The surface this nanobody covers on the DUF397 domain-containing protein from Nocardia is built mostly from β-strands. Small and hydrophobic side chains lie along the strands, and the adjoining loops carry polar and charged ones.

Target sequence: MSTWFKSTFSGGEKTCVEVAHRSDAVLIRDSKYTGRDADQPIITVPPVDWPAFLSLAAAGDSGIVNDELSLTVYASGNAVIACGETSLAYNAEEWEAFAKGIAAGEFDRL

Starting nanobody (VHH): QLQLVESGGGLVQPGGSLRLSCEASGFTIDEIIMYWYRQAPGKQRELVAFILNEKVRAYADSVKGRFTISRDNAKNTVYLQMNSLRPEDTAIYYCVTDELDDDYVERYWGKGTPVTVSS

Predicted complex (target, then binder):
Amino acid sequence: MSTWFKSTFSGGEKTCVEVAHRSDAVLIRDSKYTGRDADQPIITVPPVDWPAFLSLAAAGDSGIVNDELSLTVYASGNAVIACGETSLAYNAEEWEAFAKGIAAGEFDRL
Amino acid sequence: QLQLVESGGGLVQPGGSLRLSCEASGFTIDEIIMYWYRQAPGKQRELVAFILNEKVRAYADSVKGRFTISRDNAKNTVYLQMNSLRPEDTAIYYCVTDELDDDYVERYWGKGTPVTVSS
């Protein structure tokens, strides 16, 4: 069973990037989602690709990881993570908190 | 209404070149993310490249150095120049965009244009 967690920089009541580590994947979702749990969009990242994704996000860069996972960082500070038909959008405040968490090592796979 | 129309696909020999076009209507492409995806028979769709603006472009490792994404804002059109084509580039190529606000994204797909790389 994996536990969803967020950056400690997000504050308890703020919407955020949520991450769960599994043995064979890293999962990403959006705490803003309000629909049915079974329908919630989730991006799945192979563990081998996770460090490259974190490096891209920490640098504030847009890019593609392993021909499948894309990160777009807009001038506004908004970001979109996309994989296949699934996209997750984060506002500038959410993305900043996630990036600070990355810099603090909070999302590293142990 | 938002539409994406791809064209320029066809049959080409290995080592050849093609230029795909994606004409957008119902929105302007300036400062809007535009993607090319492809799907080979029996395989999952894969990301090929995207362009946000003149300064922000990205490519899948499988096409780096061979493919170039570009845009012409006056024509509301995105291009994919494909050089040094290989049989593994055979796929239906899709133009894709994201309609974005602060909290929500919706992804739109074109109908695709087929590319066949064969002797």

Residues are numbered sequentially along each chain, not by an antibody scheme. All structures and binding changes here come from a computational model that evaluates predicted interfaces, and none is measured. Each mutant is compared with the parent sequence, meaning the best design up to that point.

## I33->Q

In this binder, I33->Q is predicted to reduce binding. The CDR1 isoleucine rests against target T72. Glutamine keeps that contact and also reaches target Y74, with which it forms a hydrogen bond. The new bond apparently does not repay the cost of placing a polar amide where a hydrophobic side chain sat.

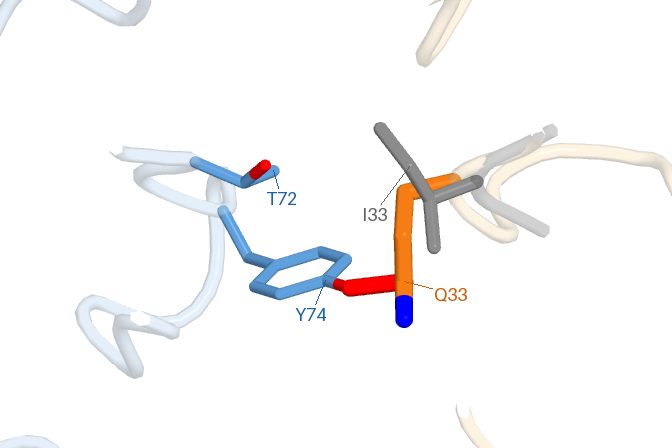
I33->Q beside target T72 and Y74, with the old side chain in gray, the new one in orange and target residues in blue. Throughout, dashed lines are the polar contacts of just the one model drawn; the description keeps to bonds found in a majority of the models.

## D102->Y

In the D102->Y mutant, modelled recognition of the target is about equal to that of the parent sequence. The CDR3 aspartate hydrogen-bonds to target N78, whereas tyrosine lies against target N91, and binder L47 loses contact with target S70. The exchange seems roughly even, and the parent sequence stays.

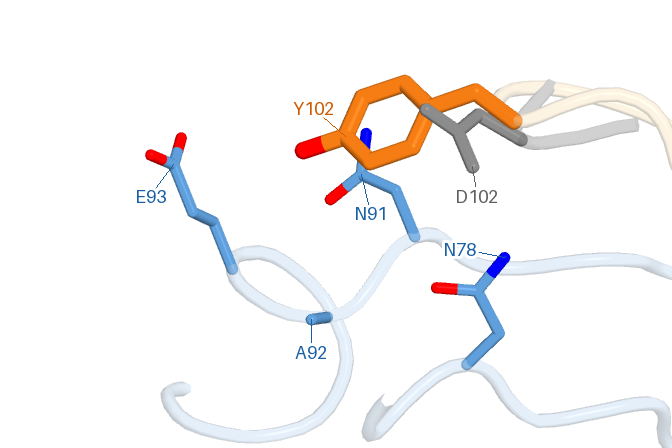
D102->Y with target N78, N91, A92 and E93.

## I33->V/F50->H

For I33->V/F50->H, computed binding to the target is lower. In CDR2, F50 spreads over target S62, G63, I64 and S70, while histidine only touches G63 and hydrogen-bonds to S70. Valine keeps target T72 and adds packing and a backbone hydrogen bond with target Y74, and binder Y35 and L52 also gain contacts. Losing the phenyl ring's broad cover may outweigh these gains, although the two substitutions are not separated.

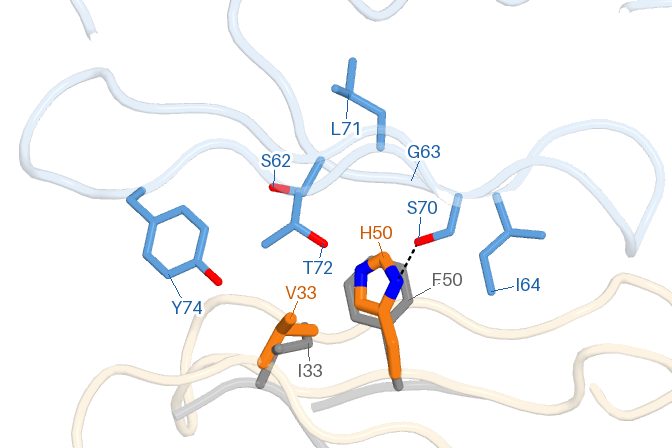
I33->V/F50->H with target S62, G63, I64, S70, T72 and Y74.

## L52->F

In this binder, L52->F sharply reduces predicted binding. The CDR2 leucine sits against target Y74, and with phenylalanine the model finds no reliable arrangement of the complex. A larger, rigid ring may not fit beside the tyrosine.

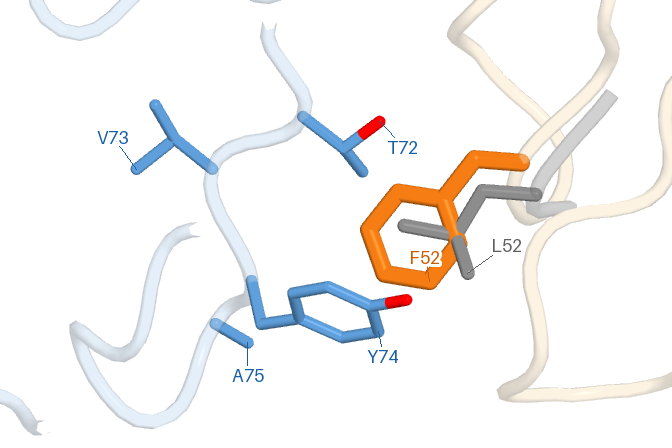
L52->F with target T72, V73, Y74 and A75.

## D102->H

In the D102->H mutant, recognition is expected to be much the same as in the parent sequence. Histidine gives up the hydrogen bond to target N78 and only grazes that residue and target N91. Binder L47 leaves target S70, while binder E46 is no longer near the like charge of target D67. As with tyrosine, the bond to N78 looks dispensable, but the substitution is not kept.

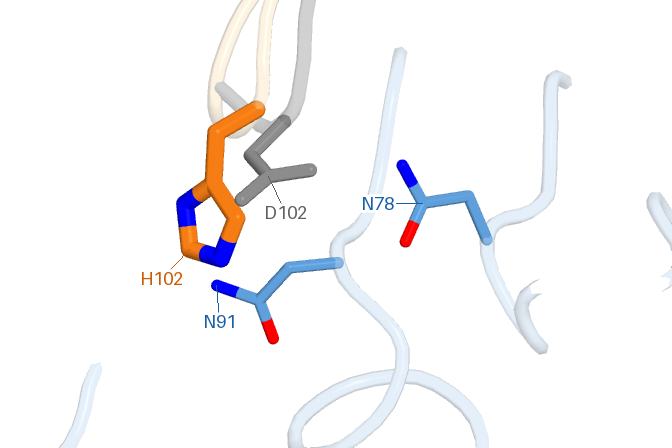
D102->H with target N78 and N91.

## Y59->L/R107->K

For Y59->L/R107->K, predicted binding is far lower. Y59 in CDR2 only brushes target I64, but R107 in CDR3 hydrogen-bonds to target S87 and the backbone of target G84. The mutant cannot be placed on the target with confidence. Lysine keeps the charge without arginine's flat array of hydrogen-bond donors, a plausible cause, though Y59->L may contribute.

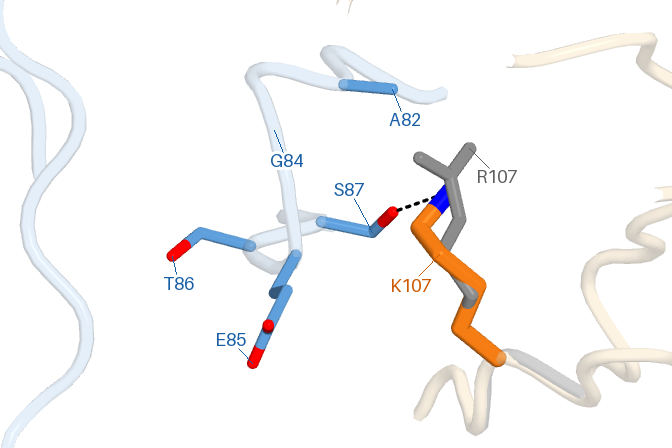
R107->K with target A82, G84, E85, T86 and S87.

## R107->Q

In this binder, R107->Q alone greatly reduces modelled binding. No dependable complex emerges once the arginine that bonds to target G84 and S87 is gone. Glutamine can donate hydrogen bonds but is shorter and neutral, which suggests that reach, charge or both matter next to the acidic target E85.

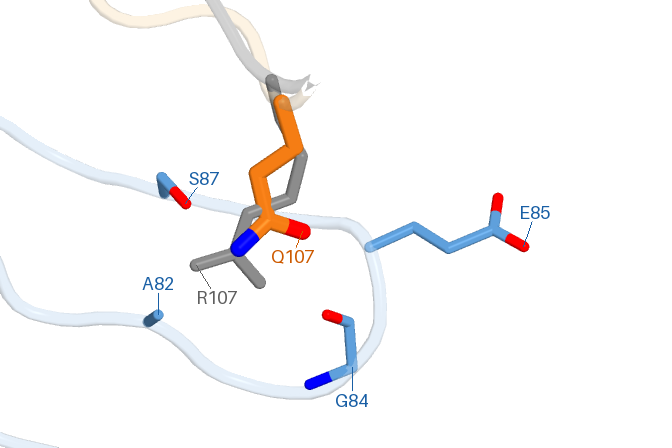
R107->Q with target A82, G84, E85 and S87.

## A58->M

In the A58->M mutant, predicted recognition is poorer than in the parent sequence. Both side chains at this CDR2 position touch target G63 and I64. With methionine, however, binder L47 loses target S70, and binder A60 and D61 lose their packing and backbone hydrogen bond, respectively, with target D67. The extra bulk may push the neighbouring framework away.

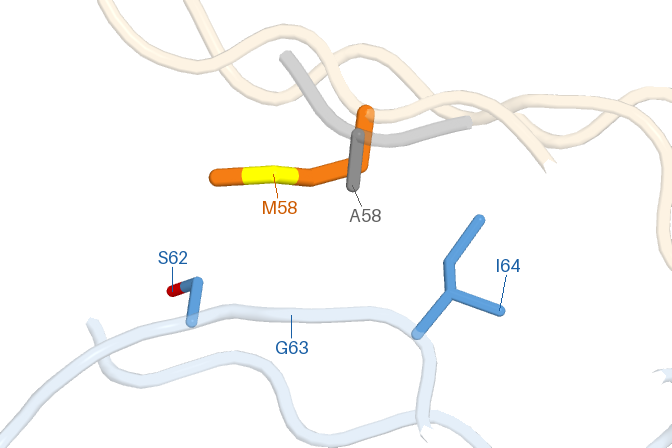
A58->M with target S62, G63 and I64.

## Y35->G/D98->S

For Y35->G/D98->S, computed binding is much lower. In the parent sequence, Y35 in CDR1 lightly touches target S70, T72 and A82, and D98 in CDR3 skims target V80 and S87. The mutant has no trustworthy bound structure, which such faint contacts hardly explain. Removing the ring could leave a cavity, or either substitution could unsettle the binder's loops.

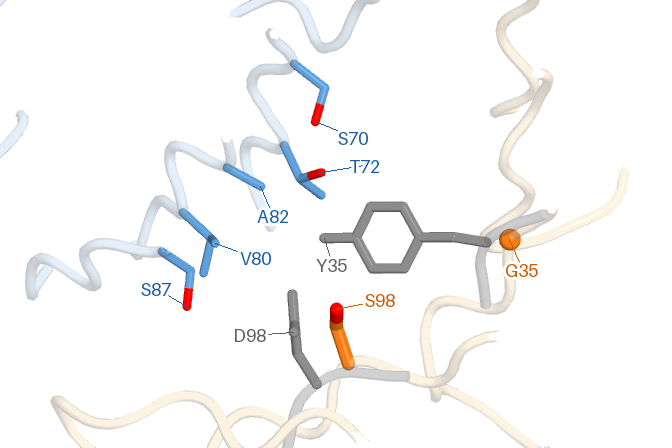
Y35->G/D98->S with target S70, T72, V80, A82 and S87.

## L100->I

In this binder, L100->I is expected to reduce binding. Both isomers at this CDR3 position contact target Y74 and V80, and the only loss is between binder L47 and target S70. The contacts leave the result largely unexplained, though side-chain shape may matter here.

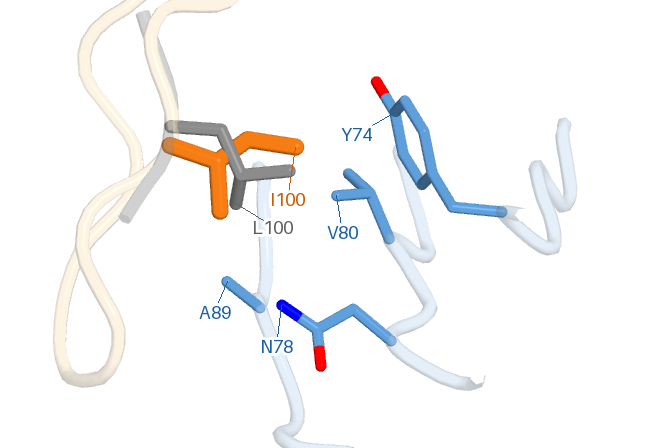
L100->I with target Y74, N78, V80 and A89.

## D103->G/E106->T

In the D103->G/E106->T mutant, modelled recognition roughly matches that of the parent sequence. In CDR3, D103 lies against target K32 and hydrogen-bonds to target N91. Glycine instead bonds to K32 through its backbone, and binder Y104 settles against the same lysine, perhaps compensating. Binder V105 loses target L88, and position 106 has no lasting contact with either side chain. Neither substitution is carried forward.

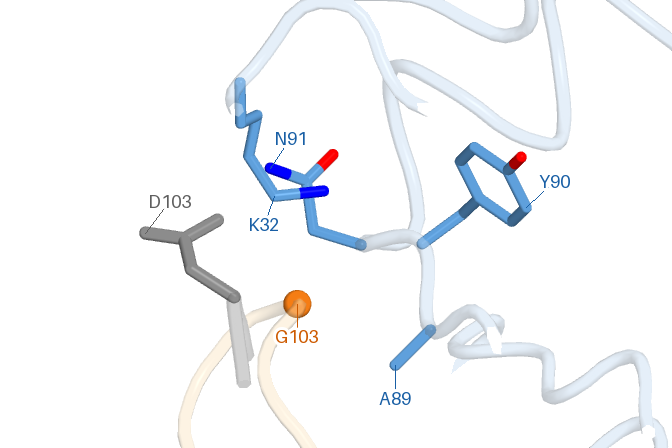
D103->G with target K32, A89, Y90 and N91.

## F50->Y/D98->P

For F50->Y/D98->P, predicted binding falls steeply. The model cannot settle on a complex, so the new contacts are unknown. Tyrosine adds a hydroxyl to a ring already close against target S62, G63, I64 and S70, while proline constrains the CDR3 backbone near target V80 and S87. Either could be responsible.

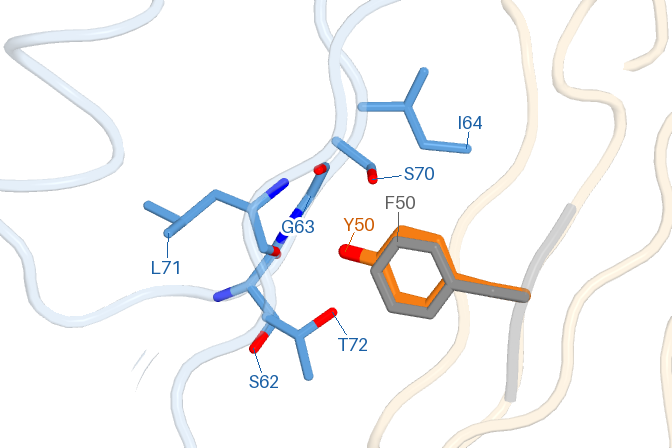
F50->Y, laid onto the parent sequence's pose, with target S62, G63, I64, S70, L71 and T72.

## M34->D

In this binder, M34->D boosts predicted binding. Neither residue at this CDR1 position makes a stable contact with the target, but its neighbours gain some: binder E31 meets target Y74, binder I33 meets target V80, and binder Y35 meets target A82. Some framework contacts with target S70 and D67 are lost. The effect is probably indirect, through a shift in how CDR1 sits on the strands. This mutant becomes the parent sequence.

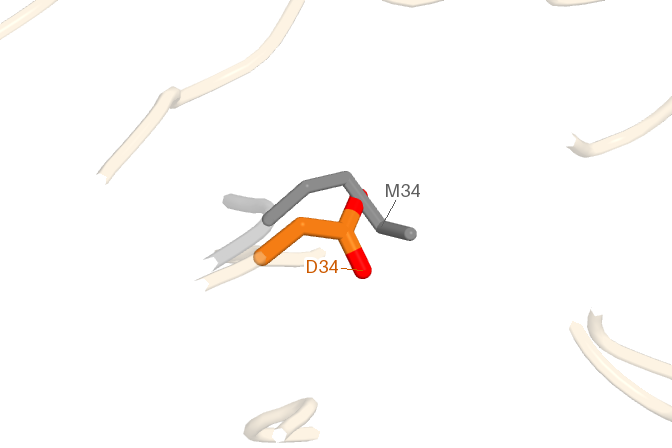
M34->D, with no target residue close enough to be drawn.

## I32->E

In the I32->E mutant, computed recognition improves over the parent sequence. This CDR1 position has no persistent target contact before or after, and binder W109 loses a hydrogen bond to target E85, so the contacts do not account for the gain. A charged side chain may simply suit this part of the loop. I32->E is carried forward with M34->D.

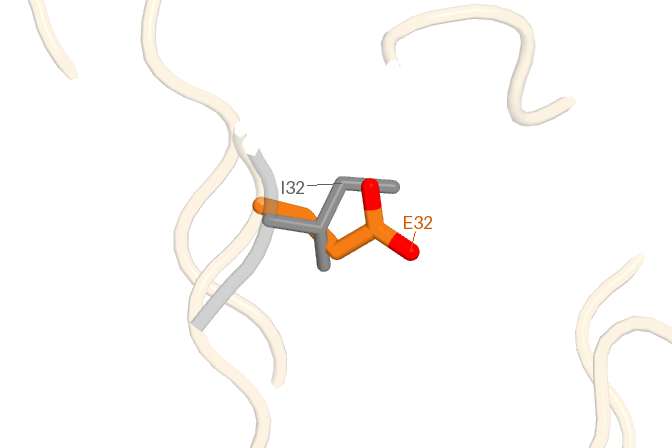
I32->E, with no target residue near enough to appear.

## I33->V/Y59->H

For I33->V/Y59->H, modelled binding is far lower. Binder I33 now spans target T72, Y74 and V80, and the shorter valine misses V80. Histidine at 59, like tyrosine, scarcely reaches target I64. Among other shifts, binder E31 loses its backbone hydrogen bond to target Y74, binder A58 leaves target G63, and binder R107 leaves target E85. Looser CDR1 packing is a reasonable explanation, but the effect of I33->V is not isolated.

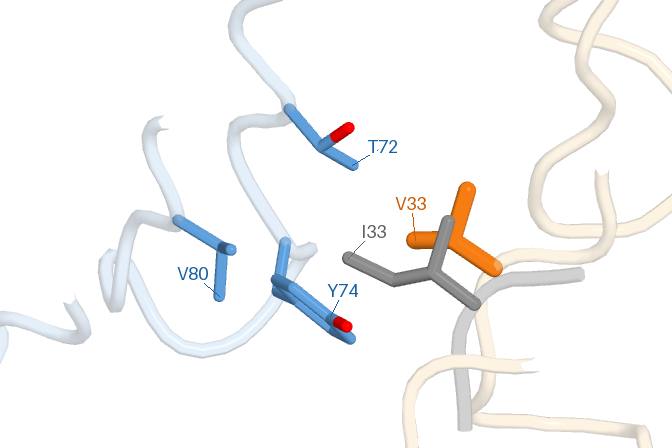
I33->V with target T72, Y74 and V80.

## L100->V/D102->Q

In this binder, L100->V/D102->Q is predicted to boost binding. In the parent sequence L100 touches only target Y74, whereas valine touches both Y74 and V80. D102 is by now only in glancing contact with target N78, and glutamine forms a backbone-to-backbone hydrogen bond with target N91. CDR3 may sit more snugly, even though binder D103 comes near the like charge of target E94. Neither substitution can be credited alone, and both enter the parent sequence.

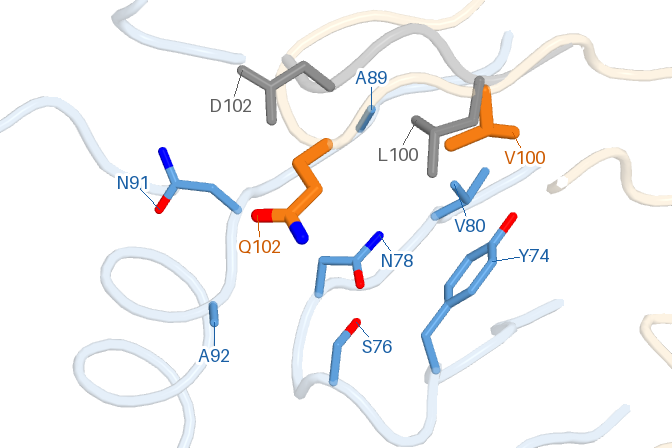
L100->V/D102->Q with target Y74, N78, V80, A89 and N91.

## D103->G

In the D103->G mutant, predicted recognition is about level with the parent sequence. Glycine removes the charge near target E94 and makes a backbone hydrogen bond to target K32, which binder Y104 now also touches. In exchange, binder positions 102 and 103 both lose their hydrogen bonds to target N91. Gains and losses appear to cancel, and D103 is retained.

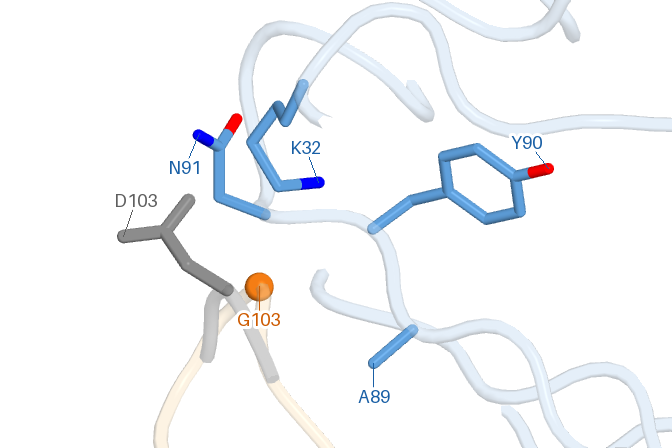
D103->G with target K32, A89, Y90 and N91.

## The resulting design

The best design carries I32->E/M34->D/L100->V/D102->Q. It is predicted to bind far better than the starting nanobody, and its interface is modelled with confidence.

Final sequence: QLQLVESGGGLVQPGGSLRLSCEASGFTIDEEIDYWYRQAPGKQRELVAFILNEKVRAYADSVKGRFTISRDNAKNTVYLQMNSLRPEDTAIYYCVTDEVDQDYVERYWGKGTPVTVSS

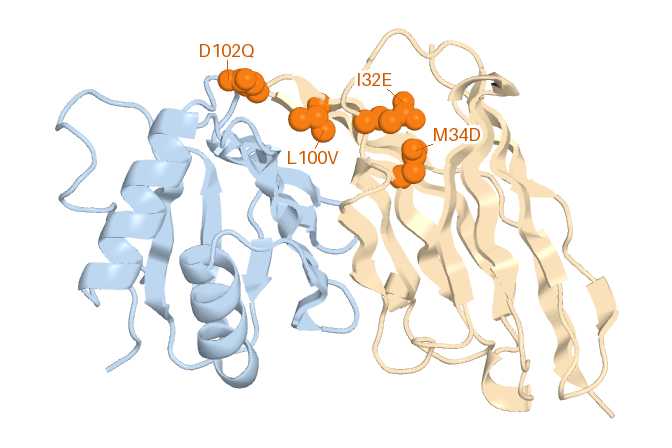
The whole final complex, with the target in pale blue, the binder in pale orange and the side chains that differ from the start as orange spheres.

The predictions favor closely fitted hydrophobic side chains over the target's strands. Binder I33, L52 and V100 share the patch formed by target T72, Y74 and V80, with binder Y35 alongside on target A82. Binder L47, F50 and A58 gather around target I64, and binder V105 lies along target S87 to A89. Size and shape seem to count, since F52, M58 and I100 each lower predicted binding despite being hydrophobic.

Among polar contacts, the clearest preference is for arginine at binder 107, which bonds to target G84 and S87, while binder R45 forms a salt bridge with target E85. Binder positions 102 and 103 tolerate quite different side chains. Acidic residues are favored at binder 32 and 34, although neither holds the target directly.

The predictions argue against a polar amide at binder 33, added bulk at 52 or 58, and replacing R107. They also favor keeping binder Y35, F50, Y59 and D98, with less certainty, because those positions change only in paired substitutions.